Engineer: The target is the flagellar protein FliJ from Planctomycetota, possibly just one domain of it.

Target sequence: MATFRFRLDSVLKLREQERDNRRLELLQAISAEEILLERAKLLDMQQMQLQENLRAATCGGVLDVDQVLGYRRYELILAAQREELNRQLEAVREEIEKRRAALLEANRALRVLELLRDKQRERFLKGTMKKELKQIDELASRQSSVEGDAWAEC

The starting design is a 65-residue minibinder: SEIERLARQIVAVKAKIRKVKRQIINAASDDEFKRKRQELADLQDLLVKLKFAKLFYESLAAESQ

Backbone model:
């Protein structure tokens, strides 16, 4: 029995590797976003603690001007760090979308070859079955002819 | 101890983060992609909270010496 063999199998395997490479690239960008999001949450906690310190320092009876000015200076530093982090997050998110688009394209390219292989395999299997049925019919016709000759007239 | 319990929870959350990242790269639809990215963000928020809690208990242990 002949077995199906896809003539573009080496090209299909190349497309699988290209898809896998795009997966790794996307994973790398998502992991970079994770690092930036962790830093952003830590900055948020620092900003929240600073606002509480400012509230406590300004709601009390005696105002320590040097302490409040120190908190305001720190507030400006954290705000600048947050703006830079936001720019980095935006850039990484744009990269994630680009790499997702590249992965989807690599998936489409691979899917085209998979569908072609599946259609060729189906045609091969149908053709093999048709040949076998034709051989069975030929054998039955030869058997019927032999049986007819064997009948003796009485 | 609380430190050991939190360390185990951190390991478990990190493992789930790795699983969700694989689900993101294998997402079939834009809706699934967005849902799984939100799930990742939620898990990362939980991870930061667990790390902060662990540091708190570690500082308490250092002060008791």
């Amino acid at each position: 029995m002949a077995t199906f063999r896809f003539r573009l199998d080496s090209v299909l395997k190349l497309r699988e590797q290209e898809r896998d490479n795009r997966r790794l690239e996307l994973l790398q960008a998502i992991s970079a976003e994770e690092i930036l999001l962790e830093r952003a949450k830590l900055l948020d906690m620092q900003q929240m603690q600073l606002q509480e310190n400012l509230r406590a320092a300004t709601c009390g009876g005696v105002l320590d001007v040097d302490q409040v000015l120190g908190y305001r200076r720190y507030e400006l530093i954290l705000a600048a760090q947050r703006e830079e982090l936001n720019r980095q997050l935006e850039a990484v998110r744009e990269e994630i979308e680009k790499r997702r688009a590249a992965l989807l394209e690599a998936n489409r390219a691979l899917r085209v070859l998979e569908l072609l292989r599946d259609k060729q395999r189906e045609r091969f299997l149908k053709g093999t079955m048709k040949k076998e049925l034709k051989q069975i019919d030929e054998l039955a016709s030869r058997q019927s002819s032999v049986e007819g000759d064997a009948w003796a007239e009485c | 101890s609380e430190i050991e319990r939190l360390a185990r929870q951190i390991v478990a959350v990190k493992a789930k983060i790795r699983k969700v990242k694989r689900q993101i790269i294998n997402a079939a639809s834009d809706d699934e992609f967005k849902r799984k990215r939100q799930e990742l963000a939620d898990l990362q928020d939980l991870l930061v909270k667990l790390k902060f809690a662990k540091l708190f208990y570690e500082s308490l242990a250092a002060e008791s010496q």

Where does it sit?

Analyst: Its two helices lie against a helical site spanning target Arg23 to Met45 and Ile96 to Leu104, where charged and hydrophobic side chains mix. All structures and outcomes here come from computation, not experiment.

Engineer: Should I expect mutating binder Asn26 to Lys, Phe33 to Ile and Gln44 to Glu to change binding?

Analyst: Yes, predicted binding is far worse, so the start remains the baseline. Asn26 hydrogen-bonds to target Arg23, Phe33 rests against target Arg100, and Gln44 grazes target Glu34 and Glu38. The mutant cannot be placed reliably. Like charges may repel at positions 26 and 44, but no mutation is isolated.

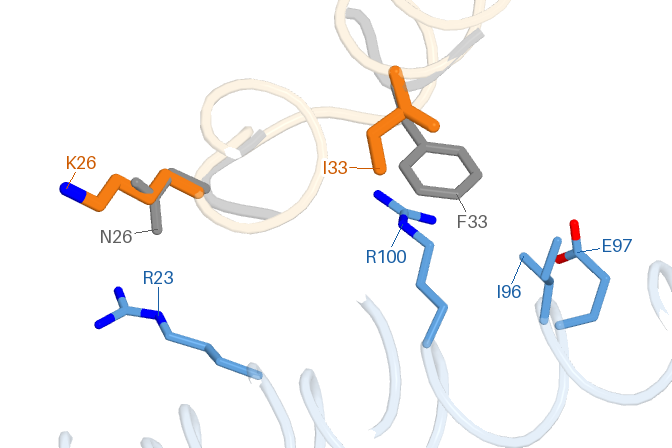
Phe33 to Ile and Asn26 to Lys, overlaid on the earlier pose near target Arg23 and Arg100, with old side chains gray, new ones orange and target residues blue. Dashes in these pictures mark polar contacts in a single prediction; the text counts only contacts that most of the models share.

Engineer: Determine whether binding rises after Ile25 to Val.

Analyst: No, it stays about flat in the prediction, and Ile25 stays. The smaller valine loses touch with target Arg23 but still meets Leu26 and Leu27, which apparently suffices.

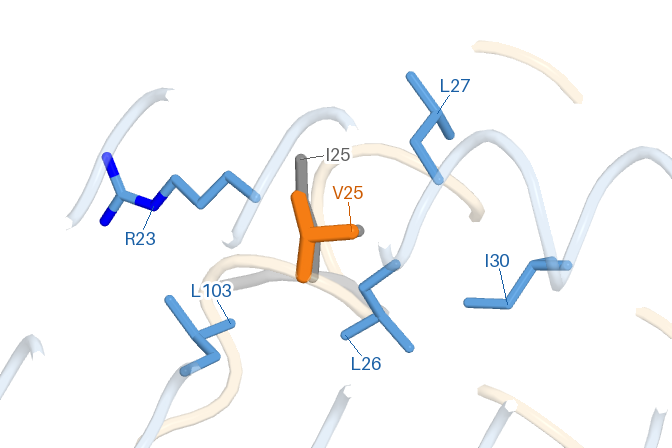
Ile25 to Val beside target Arg23, Leu26 and Leu27.

Engineer: I only have budget for improvements. Does Val11 to Ala with Arg22 to Gln and Lys34 to Ala qualify?

Analyst: It qualifies; predicted binding goes up, and this mutant becomes the baseline. None of the old residues holds a steady target contact, and of the new ones only Gln22 brushes target Leu27. The contacts don't explain the gain.

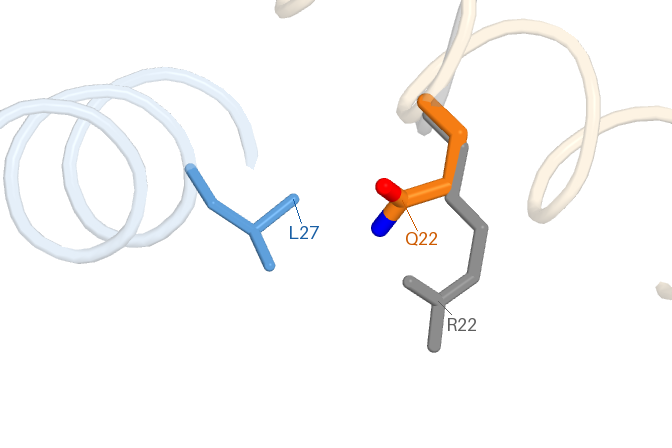
Arg22 to Gln near target Leu27.

Engineer: Is the mutant with Asp30 to Asn and Asp45 to Asn a stronger binder than the baseline?

Analyst: No, it is predicted weaker and is dropped. Asp30 forms a salt bridge with target Arg100, and Asp45 with target Lys41. The neutral amides hardly reach those partners, so lost charge pairing probably matters at one or both, despite a new contact between binder Lys21 and target Ile30.

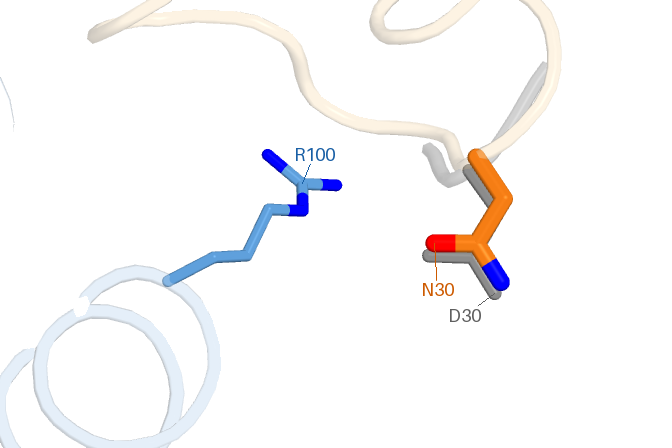
Asp30 to Asn beside target Arg100.

Engineer: Could Lys51 to Leu boost binding?

Analyst: No, it likely reduces it, so Lys51 stays. Leucine cannot replace the salt bridge to target Glu38 and only skims that residue. A new bridge from binder Arg37 to target Glu97 apparently doesn't compensate.

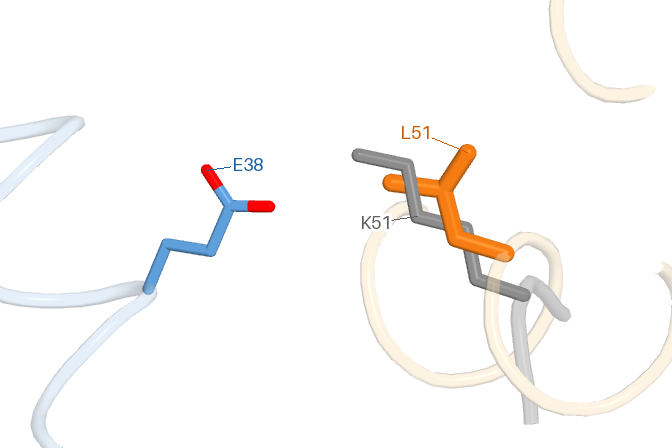
Lys51 to Leu beside target Glu38.

Engineer: Should I expect Ala27 to Tyr to leave binding intact, or change it?

Analyst: Expect a change for the worse, so we keep alanine. Either residue in this binder loop only grazes target Arg100, and the mutant even adds a backbone hydrogen bond from Ile25 to target Arg23. The contacts leave the decline unexplained.

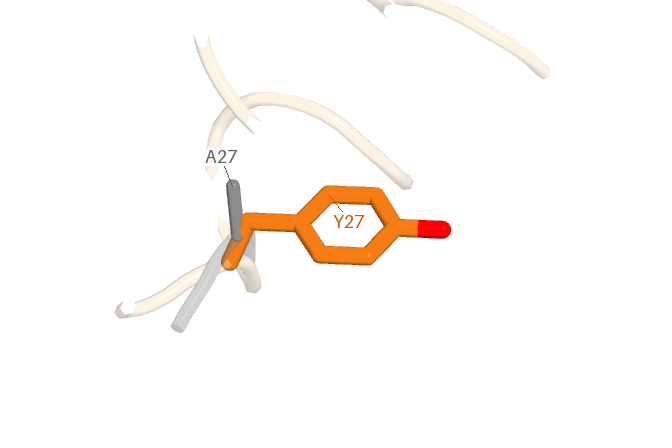
Ala27 to Tyr, with no target residue close enough to draw.

Engineer: Determine whether binding rises after Arg37 to Ile.

Analyst: No, predicted binding falls sharply, and the baseline stands. Arg37, on the second helix, pairs with target Glu33 and lies against Ile96, despite the like charge of nearby Arg93. The mutant has no dependable pose, suggesting that a short hydrophobic side chain cannot replace that reach and charge.

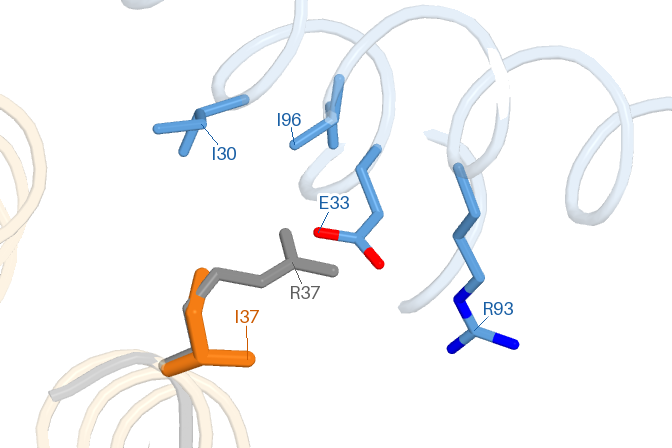
Arg37 to Ile, overlaid on the earlier pose near target Glu33, Arg93 and Ile96.

Engineer: Does Lys21 to Leu earn a place in my budget?

Analyst: It doesn't; modelled binding goes far down. Lys21, on the first helix, touches target Leu27, hydrogen-bonds to Ser31 and forms a salt bridge with Glu34. Leucine nestles against Leu27, Ile30 and Glu34 but makes neither polar bond, and binder Ile25 loses target Leu26. Contacts gained elsewhere don't appear to repay that.

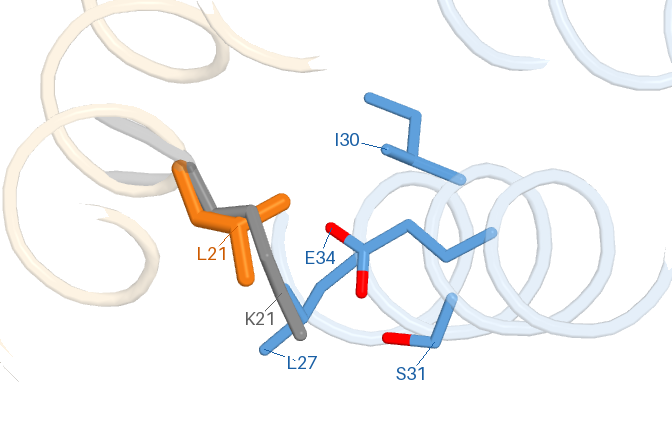
Lys21 to Leu among target Leu27, Ile30, Ser31 and Glu34.

Engineer: Is the mutant with Lys21 to Gln, Asp30 to Glu and Val48 to Ile stronger than the baseline?

Analyst: No, it is predicted far weaker and is set aside. Gln21 trades the salt bridge with target Glu34 for a hydrogen bond and loses Ser31. Glu30 still pairs with target Arg100, while position 48 keeps target Lys41 and swaps Met45 for Glu38. I suspect the missing lysine, though the effects can't be separated.

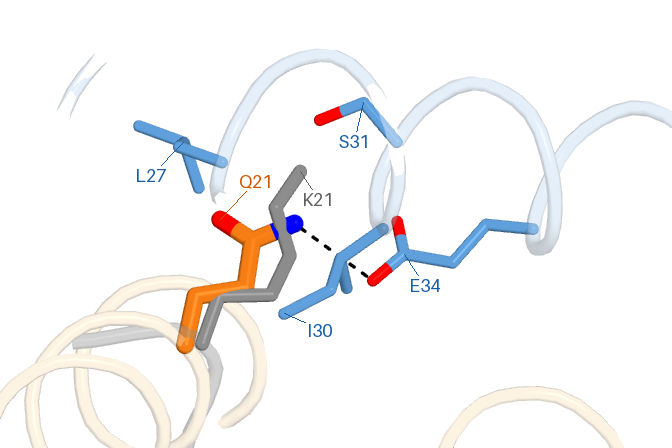
Lys21 to Gln near target Leu27, Ser31 and Glu34.

Engineer: Could Asn26 to His boost binding?

Analyst: Yes, it likely does, and this is the new baseline. Histidine keeps the hydrogen bond to target Arg23 and also packs against it, while binder Ile25 gains a backbone hydrogen bond to the same arginine. A ring that both bonds and packs seems to suit this spot.

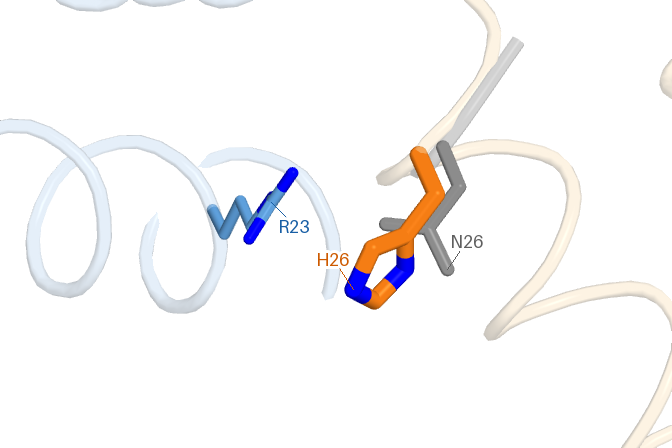
Asn26 to His beside target Arg23.

Engineer: What should I expect from His26 to Tyr, Arg37 to His and Phe52 to Ile together?

Analyst: A large change for the worse in predicted binding, so none is kept. Tyr26 touches target Arg23 without the hydrogen bond. His37 retains target Ile96 but has a hydrogen bond to Glu33 in place of the salt bridge. Ile52 keeps target Met45 and loses Leu42. Any of these could contribute.

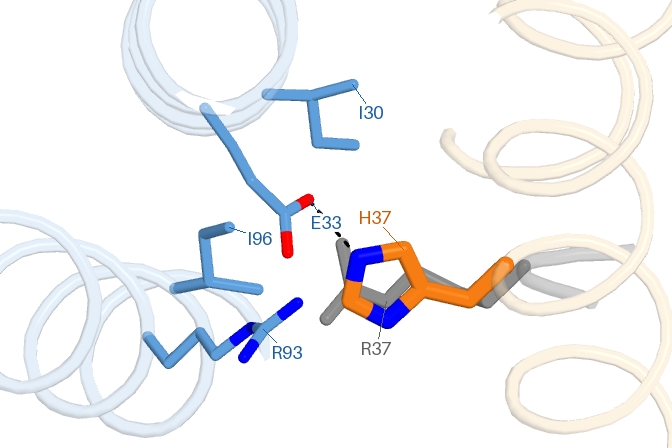
Arg37 to His near target Glu33 and Ile96.

Engineer: Determine whether binding rises after Arg37 to Gln, Leu40 to Glu and Asp45 to His.

Analyst: No, the prediction falls steeply, with no trustworthy pose, and the baseline holds. The mutations remove the charge pairing with target Glu33, put an acid where Leu40 meets target Glu34, and replace the acid beside target Lys41. Each is plausibly unfavorable.

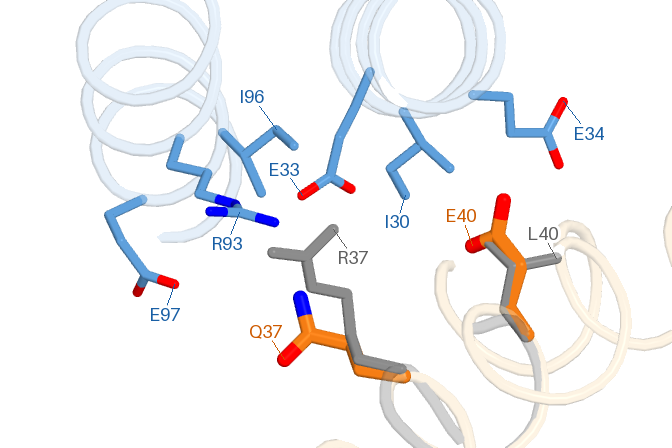
Arg37 to Gln and Leu40 to Glu, overlaid on the earlier pose near target Glu33, Glu34 and Ile96.

Engineer: Does Phe33 to Trp with Val48 to Lys qualify for my budget?

Analyst: It doesn't; computed binding drops a long way. Phe33 lies against target Arg100 and Val48 against target Lys41, whereas the mutant adopts a different pose where neither new residue has a steady contact. Tryptophan's bulk or repulsion between the lysines could be responsible.

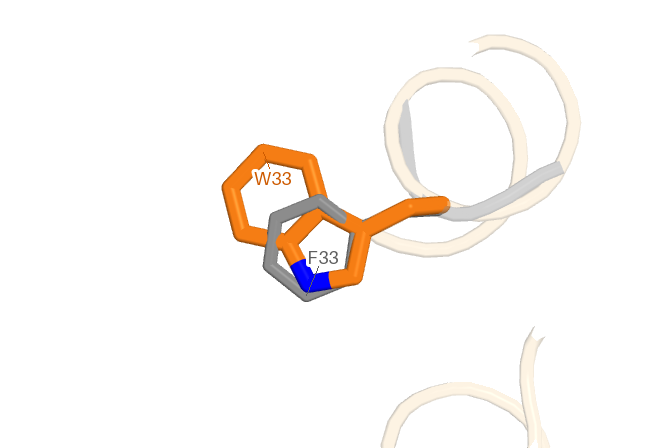
Phe33 to Trp, with the old binder overlaid on the new pose and no target residue close enough to draw.

Engineer: With His26 in place, is the Ile25 to Val mutant stronger than the baseline?

Analyst: No, it is predicted about equivalent, so Ile25 remains. Valine preserves the contacts with target Arg23, Leu26 and Leu27, including the backbone hydrogen bond. Isoleucine's extra carbon seems to add little.

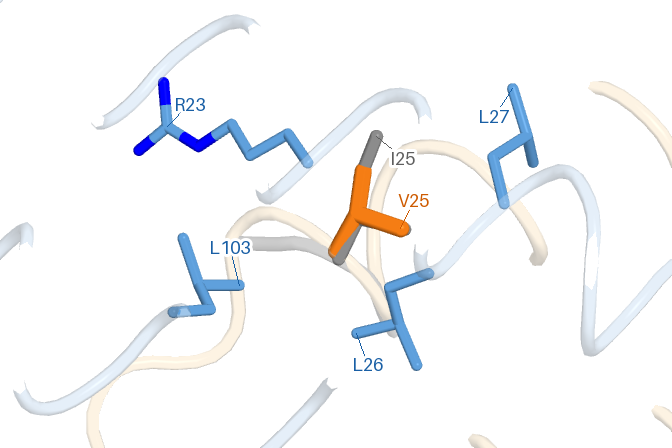
Ile25 to Val against target Arg23, Leu26 and Leu27.

Engineer: Could Ile17 to Arg boost binding?

Analyst: No, binding likely stays level, and we keep Ile17. Arginine turns a glancing contact with target Glu34 into a salt bridge, while binder Asp45 loses its packing against target Lys41. These may cancel, or Glu34 may gain little from another partner besides binder Lys21.

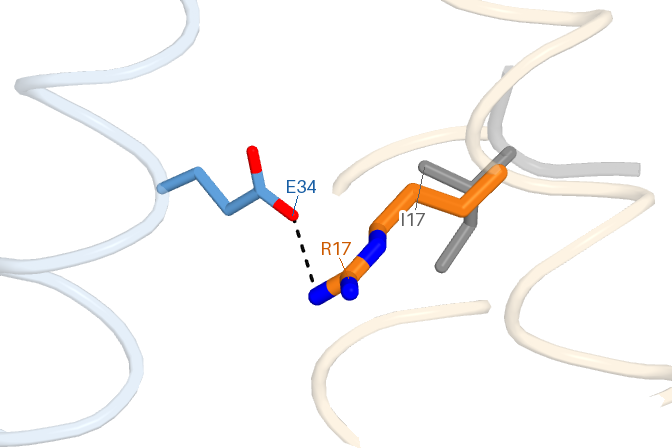
Ile17 to Arg beside target Glu34.

Engineer: Should I expect Lys21 to His with Arg37 to Tyr to leave binding intact?

Analyst: No, expect it to be far worse; the baseline is unchanged. The mutant has no reliable placement. Rings replace the flexible positive side chains that pair with target Glu34 and Glu33, probably forfeiting those salt bridges.

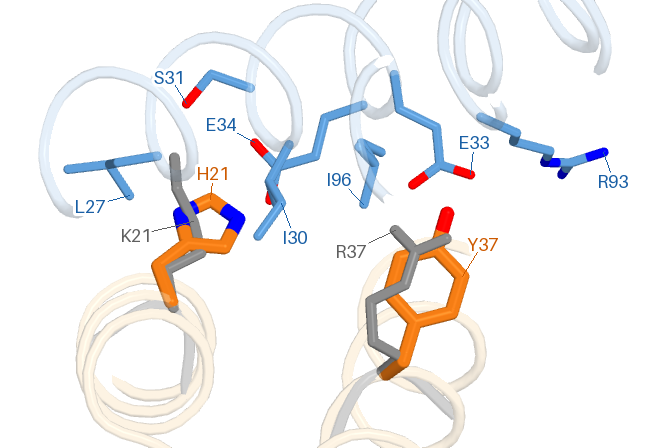
Lys21 to His and Arg37 to Tyr, overlaid on the earlier pose near target Ser31, Glu33 and Glu34.

Engineer: Determine whether binding rises after Lys21 to Tyr alone.

Analyst: No, predicted binding falls heavily, and Lys21 stays. Its bonds to target Ser31 and Glu34 give way to an uncertain pose. Along with the leucine result, this suggests the position needs a positive tip more than hydrophobic surface.

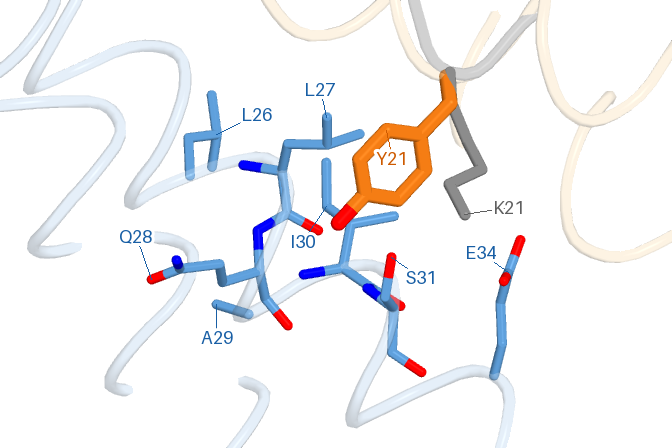
Lys21 to Tyr, overlaid on the earlier pose near target Leu27, Ser31 and Glu34.

Engineer: Does Phe33 to Tyr with Val48 to Phe make my budget?

Analyst: It does; predicted binding goes up, and both are carried forward. Tyr33 keeps the contact with target Arg100. Phe48 extends from target Lys41 onto Leu42 and Met45, and binder Gln44 gains a hydrogen bond to target Glu34. Fuller coverage of that hydrophobic patch is a plausible reason, but neither mutation is tested alone.

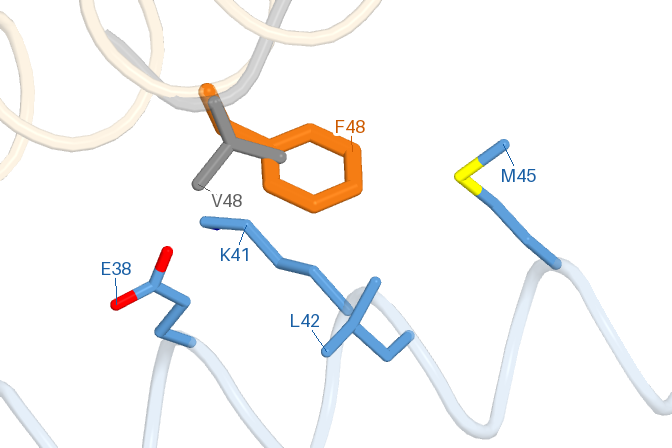
Val48 to Phe near target Lys41, Leu42 and Met45.

Engineer: Which design is best overall?

Analyst: That last mutant, with a confidently modelled interface and far better predicted binding than the start. It carries Val11 to Ala, Arg22 to Gln, Asn26 to His, Phe33 to Tyr, Lys34 to Ala and Val48 to Phe.

Final sequence: SEIERLARQIAAVKAKIRKVKQQIIHAASDDEYARKRQELADLQDLLFKLKFAKLFYESLAAESQ

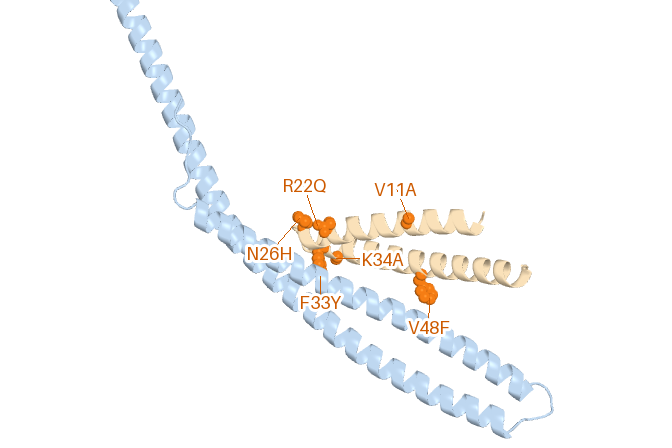
The final complex, with the target pale blue, the binder pale orange and side chains that differ from the start as orange spheres.

Engineer: So what does this target want from a binder?

Analyst: The predictions favor long positive side chains at binder positions 21 and 37 above all: lysine for target Ser31 and Glu34, arginine for target Glu33. They also favor Lys51 opposite target Glu38 and, judged as a pair, acids at 30 and 45 opposite target Arg100 and Lys41.

Around those charges, they favor histidine at 26 against target Arg23, and isoleucine or valine at 25 against target Leu26 and Leu27. The best design also sets Tyr33 against target Arg100, and Phe48 and Phe52 over the patch around target Met45.

They disfavor trading those salt bridges for neutral or hydrophobic side chains, and putting tyrosine at loop position 27. Placing like charges face to face also looks unwise, though that evidence comes only from combined mutations.